Scientist: A protein rich in lysine and arginine poses a chemical problem: how does a binder cover its nonpolar patches while leaving the nearby charges paired or in water? Here the target is small ribosomal subunit protein uS9 from Borreliella afzelii, and its partner is a 94-residue minibinder.

The target sequence is: MKKSNFSNVNLSMGTGRRKSSVARVYIREGSGNIKVNNRDFDSYIQLENLRTMALSPLVLTNTLGKYDLYINVYGGGISGQSGAIRHGISRALFELDESNKMILRSNGFLTRDSRKVERKKFGQKKARKSFQFSKR

The starting binder is: QNYLMDEEAYENLAKSMEALSETTPPEMVAMVGVQLFLMAANPEEEDPSLEQFDAILDRFYRYQAENGVEDSSESVAEGLIEFVEELEEESAQQ

Co-folded model of the target and the binder:
Amino acid sequence: MKKSNFSNVNLSMGTGRRKSSVARVYIREGSGNIKVNNRDFDSYIQLENLRTMALSPLVLTNTLGKYDLYINVYGGGISGQSGAIRHGISRALFELDESNKMILRSNGFLTRDSRKVERKKFGQKKARKSFQFSKR
Amino acid sequence: QNYLMDEEAYENLAKSMEALSETTPPEMVAMVGVQLFLMAANPEEEDPSLEQFDAILDRFYRYQAENGVEDSSESVAEGLIEFVEELEEESAQQ
């Protein structure tokens, strides 16, 4: 069944984990509604800074407000669940569009818990050019 | 507090801030940018705590006020890069 399920079709999904928290994230066509355990996102995660941390993959990929998200999360406390949600959103966004891969991976959003990051620094500073941002 | 980033982490942060400057309102650029910085500076630690996030965000807001950073996404992104470079210098001086 294809046409009658358009509004309920999962475009992608991702599972996120943080400590003992697990989140399953489903992305659907929509206008930015986010549900967590059948509750509104703002009602579920009441701390603004924690909400911003959980939603940062959507902000970074410029997809905030473009999809509906349905999230089932369990285990751990609210901080761990927020991290699991962030990780699950990141994996769902990667599955949705592989062009998101570089920005998500380079900022550590696709790894569960960073353990060893390849070290290239030599303990000394070198001159850095100011990064000029393009404008139009 | 150690705010030193290796060169790859710094380059990734700068590219991410450029992307945010093109798509994201200034307040969100600041909040997401601080999170990305803390993750880049502490790649072997767990995600930043709310206390770390709040503290650095407050310092950046003071930096903006003291340095006249305009309330535009581009100015905030450029200002954040300058701010993190100052934090790196502080860490290097011990």
């Amino acid at each position: 069944m294809k046409k009658s399920n358009f509004s309920n079709v999962n475009l992608s999904m991702g599972t996120g984990r943080r400590k003992s928290s697990v989140a399953r994230v489903y992305i659907r066509e929509g206008s930015g509604n986010i549900k967590v355990n059948n509750r509104d996102f703002d009602s579920y995660i009441q701390l603004e800074n924690l909400r911003t941390m959980a939603l940062s993959p959507l902000v970074l990929t410029n997809t905030l407000g473009k999809y509906d998200l349905y999230i089932n999360v369990y285990g751990g406390g609210i901080s761990g669940q927020s991290g699991a949600i962030r990780h699950g959103i990141s994996r769902a966004l990667f599955e949705l569009d592989e062009s998101n891969k570089m920005i998500l991976r380079s900022n550590g959003f696709l790894t569960r818990d960073s353990r060893k990051v390849e070290r290239k620094k030599f303990g000394q500073k070198k001159a850095r050019k100011s990064f000029q941002f393009s404008k139009r | 507090q150690n705010y030193l980033m290796d060169e790859e982490a710094y380059e990734n942060l700068a590219k991410s801030m450029e992307a945010l400057s093109e798509t994201t309102p200034p307040e969100m650029v600041a909040m997401v940018g601080v999170q990305l910085f803390l993750m880049a500076a502490n790649p072997e630690e767990e995600d930043p705590s709310l206390e770390q996030f709040d503290a650095i965000l407050d310092r950046f807001y003071r930096y903006q006020a003291e340095n006249g950073v305009e309330d535009s996404s581009e100015s905030v992104a450029e200002g954040l890069i300058e701010f993190v470079e100052e934090l790196e210098e502080e860490s290097a001086q011990q």

Colleague: Every structure and binding outcome we discuss is a computational prediction, with no measurement behind it.

Scientist: What does Ser21Ile/Thr23Ser do in the binder's first helix?

Colleague: The modelled interaction probably gets weaker, so the starting binder remains the parent sequence. Ser21 only grazes target Phe133, whereas Ile21 lies against Phe133 and Arg136. Position 23 trades packing for a hydrogen bond with target Asn62. Binder Val32 loses target Val59, which may offset those gains.

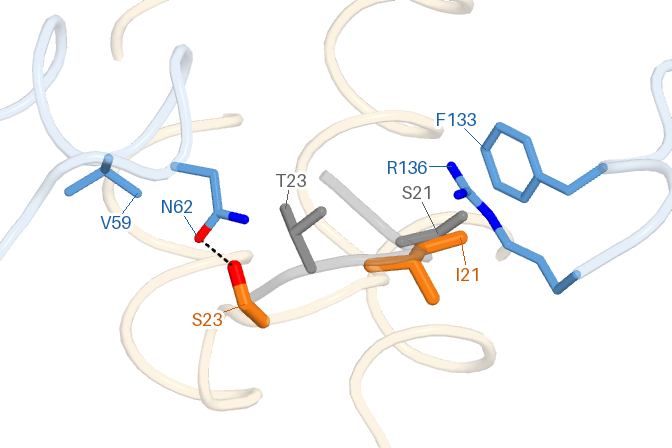
Ser21Ile/Thr23Ser is shown near target Asn62, Phe133 and Arg136, with old side chains gray, new ones orange and target residues blue. Only one of the repeated predictions is pictured each time, with dashes for its possible hydrogen bonds; the text follows the consensus of the predictions, so the two can differ.

Scientist: And Val32His, in the second helix?

Colleague: The modelled interaction becomes far weaker, and valine stays. It rests against target Ser56 and Val59, while the histidine variant cannot be placed reliably. A larger, polar ring plausibly fits this spot poorly.

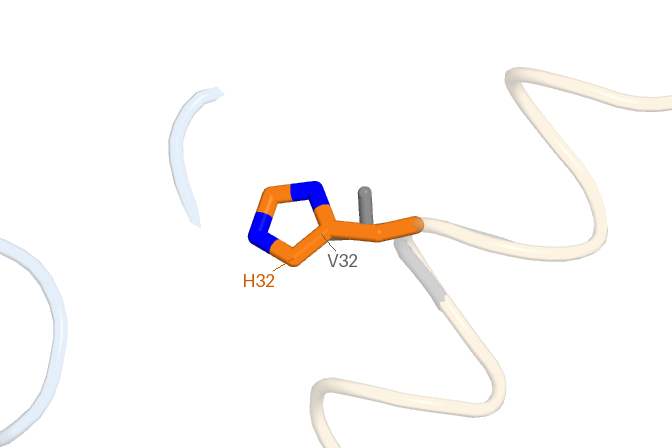
Val32His is shown with the old binder laid onto the new pose and no target residue near enough to draw.

Scientist: What about Tyr10Phe/Gln35Phe, across those two helices?

Colleague: That makes the modelled interaction far stronger and becomes the parent sequence. Gln35 touches target Met53 and hydrogen-bonds to Ser56 and Arg86; Phe35 packs against all of them and reaches Phe109. Binder Phe10 keeps target Arg128 and adds Phe131. Burying an aromatic ring may repay the lost hydrogen bonds, though neither mutation can take the credit alone.

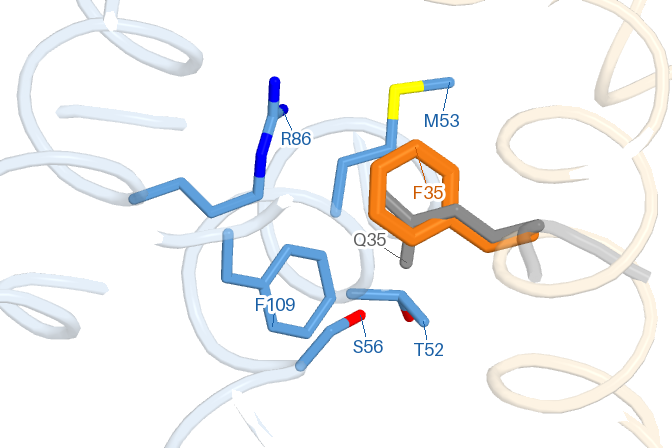
Gln35Phe is shown among target Met53, Ser56, Arg86 and Phe109.

Scientist: How does Asp6Ser fare, in the opening loop?

Colleague: The modelled interaction is about as strong, so Asp6 stays. Aspartate lies against target Lys120, while serine only brushes Val117, Glu118 and Lys120. Binder Leu4 picks up that lysine, suggesting that this loop has alternative arrangements.

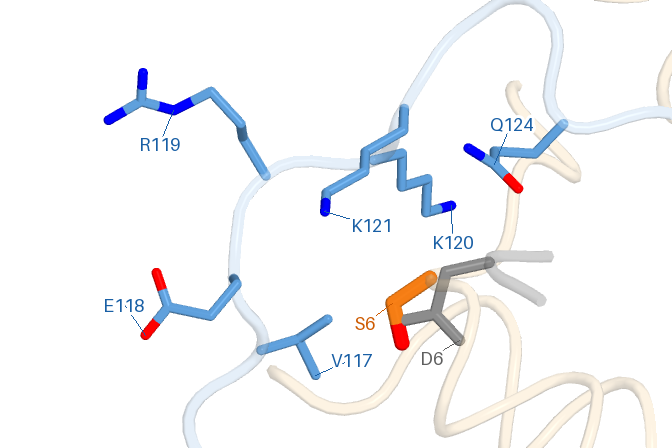
Asp6Ser is shown near target Val117, Glu118 and Lys120.

Scientist: What happens with Ala19Tyr/Glu78Leu, in the first and fourth helices?

Colleague: Little changes in modelled strength, and neither is kept. Ala19 scarcely reaches target Ile103, whereas tyrosine packs against it and Asn62. Position 78 loses target Phe133, and the binder shifts. Gains and losses may cancel.

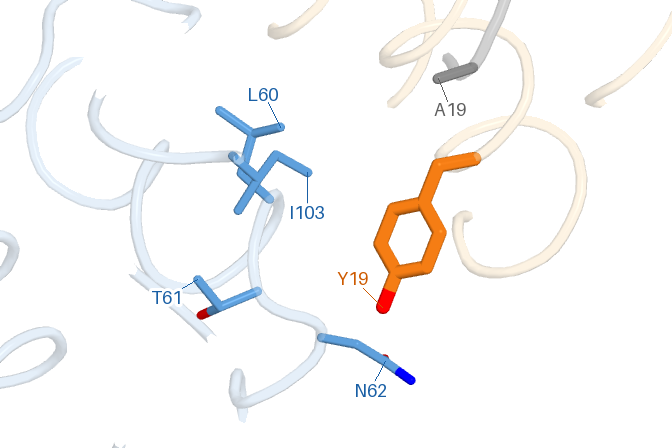
Ala19Tyr is shown beside target Asn62 and Ile103.

Scientist: And Glu7Gln, early in the first helix?

Colleague: The modelled interaction holds roughly steady, and the parent sequence stands. Glu7 touches target Lys126 and forms a salt bridge with Arg128; glutamine merely skims Lys125 and Arg128. The backbone of binder Asp6 now hydrogen-bonds to that arginine, perhaps compensating.

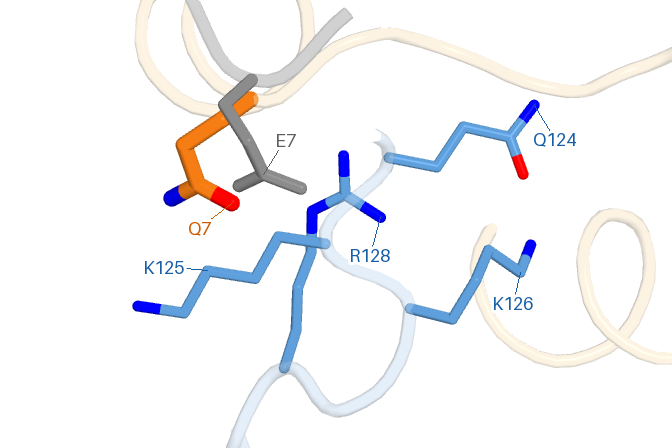
Glu7Gln is shown near target Lys125, Lys126 and Arg128.

Scientist: What does Glu45His do, in the loop after the second helix?

Colleague: It leaves the modelled strength much the same and is not adopted. Glutamate contacts target Ser114 and pairs with Lys116, while histidine lies against Val117 in a shifted pose. That salt bridge appears dispensable.

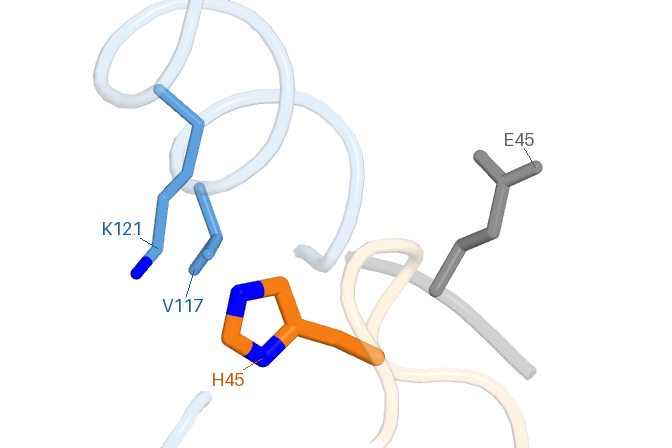
Glu45His is shown near target Val117 and Lys121, with the old binder laid onto the new pose.

Scientist: How about Met31Thr/Phe35Thr, both in the second helix?

Colleague: The modelled interaction weakens greatly, so both are discarded. Position 31 has only glancing contact with target Thr52 either way. Thr35 keeps target Met53 but loses Ser56, Arg86 and Phe109, and the pose moves. Losing the ring is a plausible cause, although both mutations also introduce a beta-branched residue, which helices tend to disfavor.

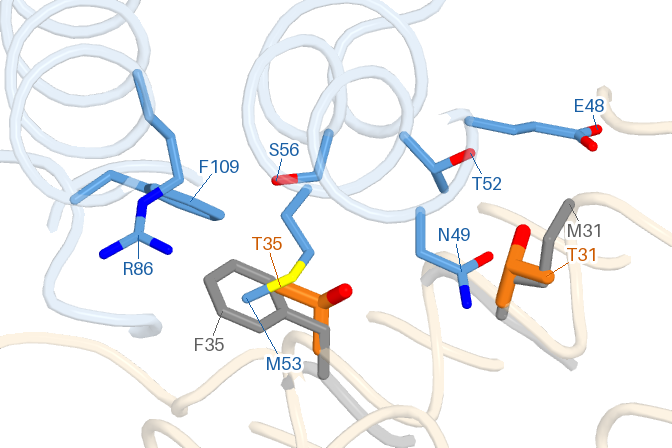
Met31Thr/Phe35Thr is shown with target Thr52, Met53, Ser56, Arg86 and Phe109.

Scientist: And Pro43Trp/Asp47Tyr, in the loop that follows?

Colleague: A far weaker modelled interaction rules that variant out. In the parent sequence, Pro43 grazes target Ser114, Lys116 and Arg119, while Asp47 forms salt bridges with target Arg18 and Arg86. The variant has no dependable placement. Removing the charge, losing proline's rigidity or adding bulk could each contribute.

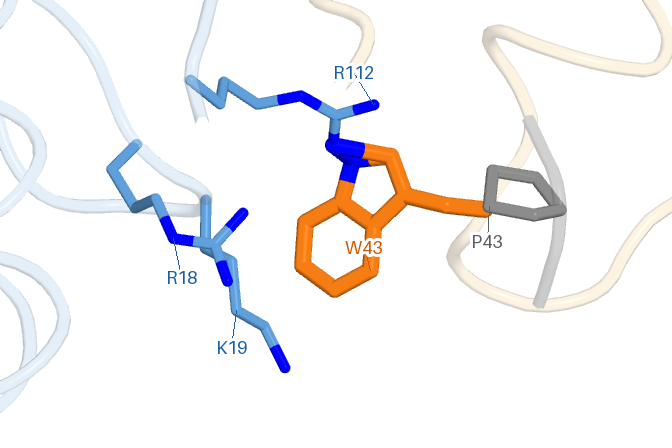
Pro43Trp is shown near target Arg18, Lys19 and Arg112, with the old binder laid onto the new pose.

Scientist: What comes of Glu22Lys/Glu78Lys, in the first and fourth helices?

Colleague: The modelled interaction gets stronger, and both enter the parent sequence. Position 22 has no persistent target partner before or after, and position 78 rests against target Phe133 either way. The contacts do not explain this gain.

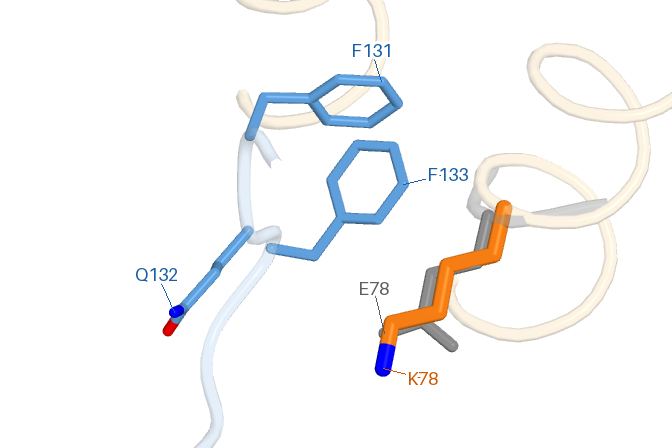
Glu78Lys is shown beside target Phe131, Gln132 and Phe133.

Scientist: What about Ser16Leu/Ala40Arg, in the first and second helices?

Colleague: That pair makes the modelled interaction much weaker and is dropped. Ser16 hydrogen-bonds to target Asn107; leucine instead packs against Asn107 and Ile103. Binder position 40, previously without a steady partner, now hydrogen-bonds to that asparagine. The pose shifts and binder Asn12 loses target Ser106, so the larger side chains may be displacing the first helix.

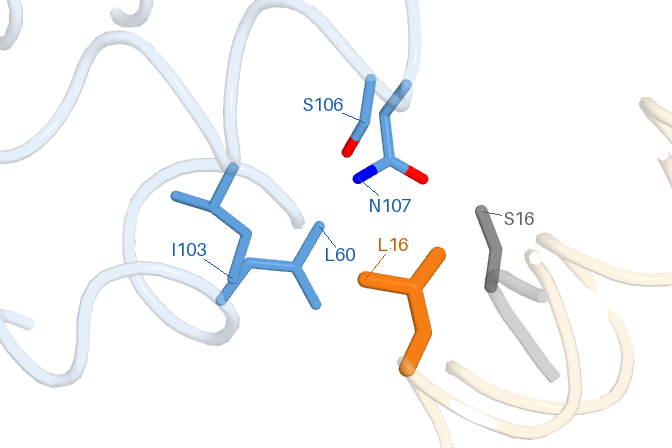
Ser16Leu is shown near target Ile103, Ser106 and Asn107.

Scientist: And Asp54Asn, in the third helix?

Colleague: There is no clear change in modelled strength, so Asp54 remains. Both side chains hydrogen-bond to target Asn49, despite a shift in pose. This contact apparently does not require a charge.

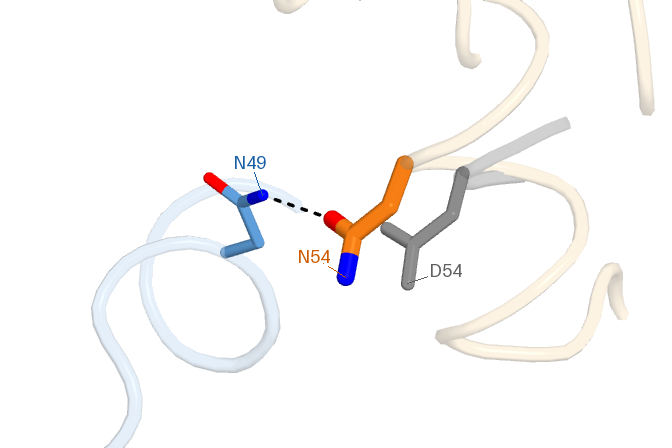
Asp54Asn is shown beside target Asn49.

Scientist: How does Ala14Leu/Lys78Leu fare, in the first and fourth helices?

Colleague: The modelled interaction gets weaker, and the parent sequence is retained. Position 14 touches target Phe131 either way, while Leu78 keeps target Phe133 and adds Phe131. These contacts do not account for the decline; extra nonpolar contact is no guarantee of improvement.

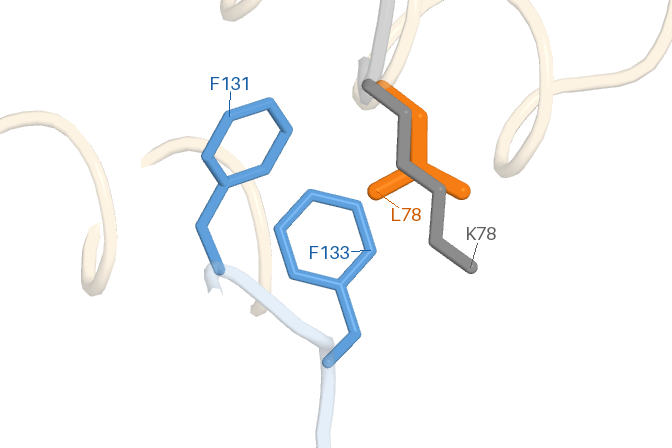
Lys78Leu is shown with target Phe131 and Phe133.

Scientist: What does Phe35Trp do?

Colleague: It weakens the modelled interaction sharply, so Phe35 stays. Tryptophan still packs against target Met53 and Arg86, and it hydrogen-bonds to Ser56, but loses Phe109. Binder Phe53 also loses target Met53. Since glutamine and threonine likewise miss target Phe109, the site seems to suit phenylalanine's particular size and shape.

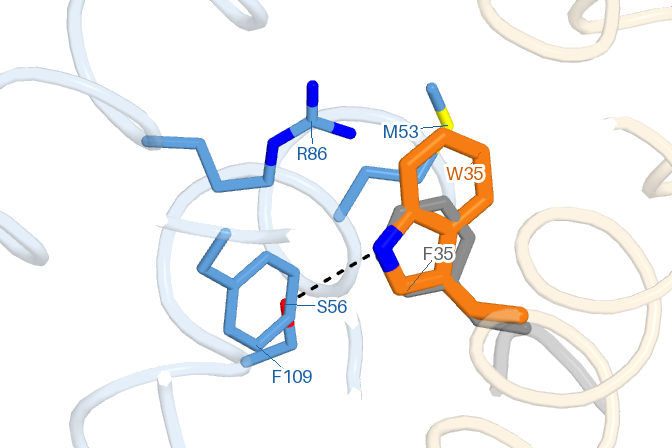
Phe35Trp is shown among target Met53, Ser56, Arg86 and Phe109.

Scientist: And Glu46Asp/Phe53Arg, in the middle loop and third helix?

Colleague: The modelled interaction comes out far weaker, and neither carries forward. Asp46 turns a glancing contact with target Arg18 into a salt bridge. Arg53 keeps phenylalanine's contacts with target Asn49 and Met53 and adds a hydrogen bond to the Asn49 backbone. However, the pose shifts. Partly burying arginine's charge could be costly, though this pair cannot establish that.

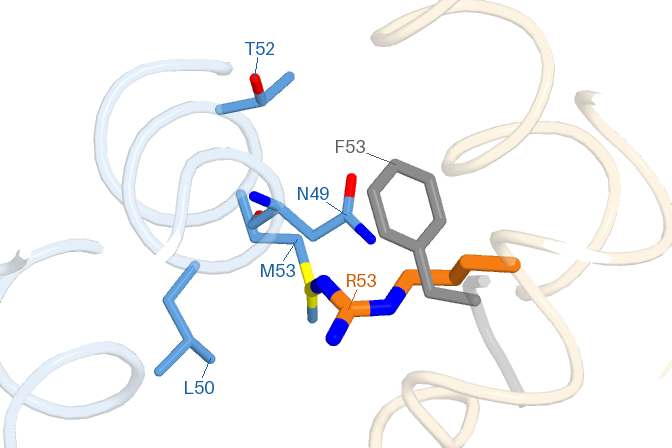
Phe53Arg is shown near target Asn49, Thr52 and Met53.

Scientist: What happens with Glu18Leu/Glu85Tyr, in the first and fourth helices?

Colleague: The result is a weaker modelled interaction, so both glutamates stay. Glu18 lies against target Phe133, but leucine finds no lasting partner, and position 85 has none in either form. The binder moves, separating its Met39 from target Phe109 and its Ala77 from target Phe133, so the cost may be partly indirect.

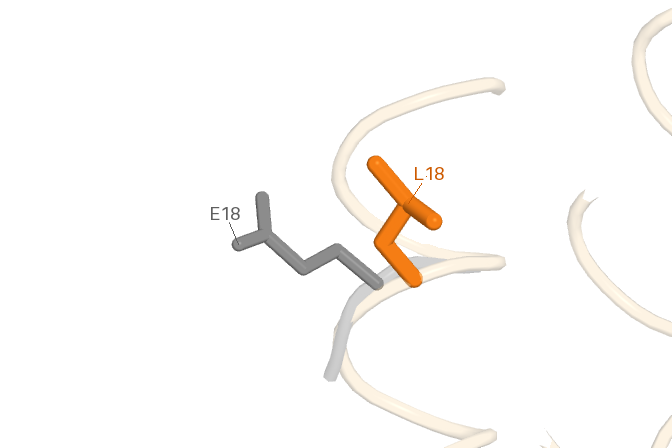
Glu18Leu is shown with the old binder laid onto the new pose and no target residue within drawing range.

Scientist: How about Met31Lys, in the second helix?

Colleague: The modelled interaction strengthens, making this the parent sequence. Methionine only brushes target Glu48, Asn49 and Thr52. Lysine forms a salt bridge with Glu48 and packs against Thr52, which probably explains the gain. Even a basic target can offer a useful local negative charge.

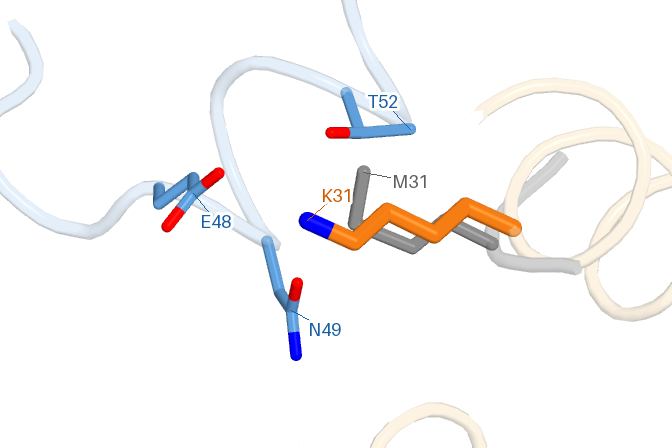
Met31Lys is shown with target Glu48, Asn49 and Thr52.

Scientist: And Leu20Val, in the first helix?

Colleague: Modelled strength is essentially level, and Leu20 is retained. Leucine spans target Val59 and Leu60, while the shorter valine reaches only Leu60 in a shifted pose. Some trimming seems tolerable here.

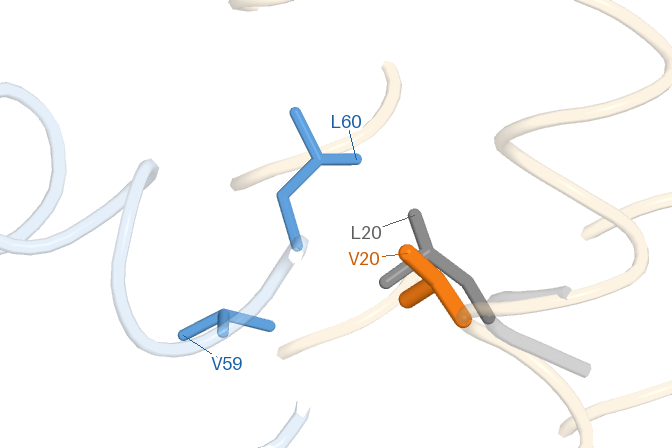
Leu20Val is shown beside target Val59 and Leu60.

Scientist: Which design is best overall?

Colleague: The one carrying Tyr10Phe/Glu22Lys/Met31Lys/Gln35Phe/Glu78Lys. Its modelled interaction is far stronger than the starting binder's, and its interface is predicted with confidence.

Its sequence is: QNYLMDEEAFENLAKSMEALSKTTPPEMVAKVGVFLFLMAANPEEEDPSLEQFDAILDRFYRYQAENGVEDSSESVAKGLIEFVEELEEESAQQ

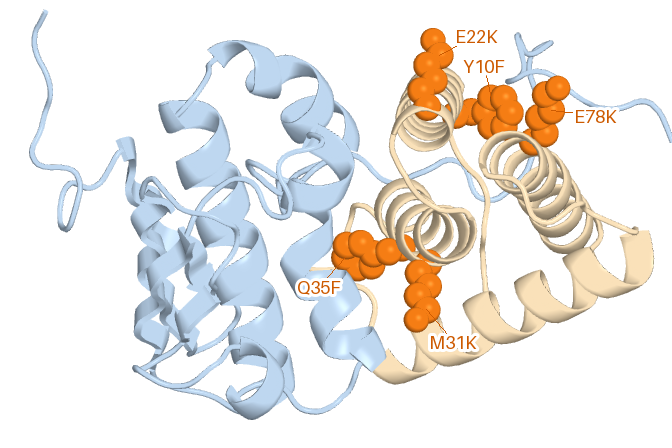
The final complex is shown with the target pale blue, the binder pale orange and the side chains that differ from the start as orange spheres.

Scientist: So what does this target want from a binder?

Colleague: The predictions favor a closely fitted nonpolar center on the binder's second helix. Phe35 sits among target Met53, Ser56, Arg86 and Phe109, with a compact Val32 against target Val59. Binder Leu20, Met28, Leu36, Met39 and Phe53 extend that surface, though not all are varied here.

Around it, they favor locally matched polar groups: binder Lys31 opposite target Glu48, a small Ser16 hydrogen-bonding to target Asn107, and an acidic Asp47 among target Arg18, Arg86 and Arg112. Support for binder Ser16, Asp47 and Phe53 comes only from paired mutations, as does that for Phe10, Lys22 and Lys78. The charges at binder positions 6, 7, 45 and 54 each seem negotiable.

The predictions disfavor histidine at binder position 32 and tryptophan at 35. Less certainly, they argue against shrinking 35, enlarging 16, removing the acid at 47 or putting a charge at 53. An added hydrogen bond or salt bridge appears most useful when the central packing survives it.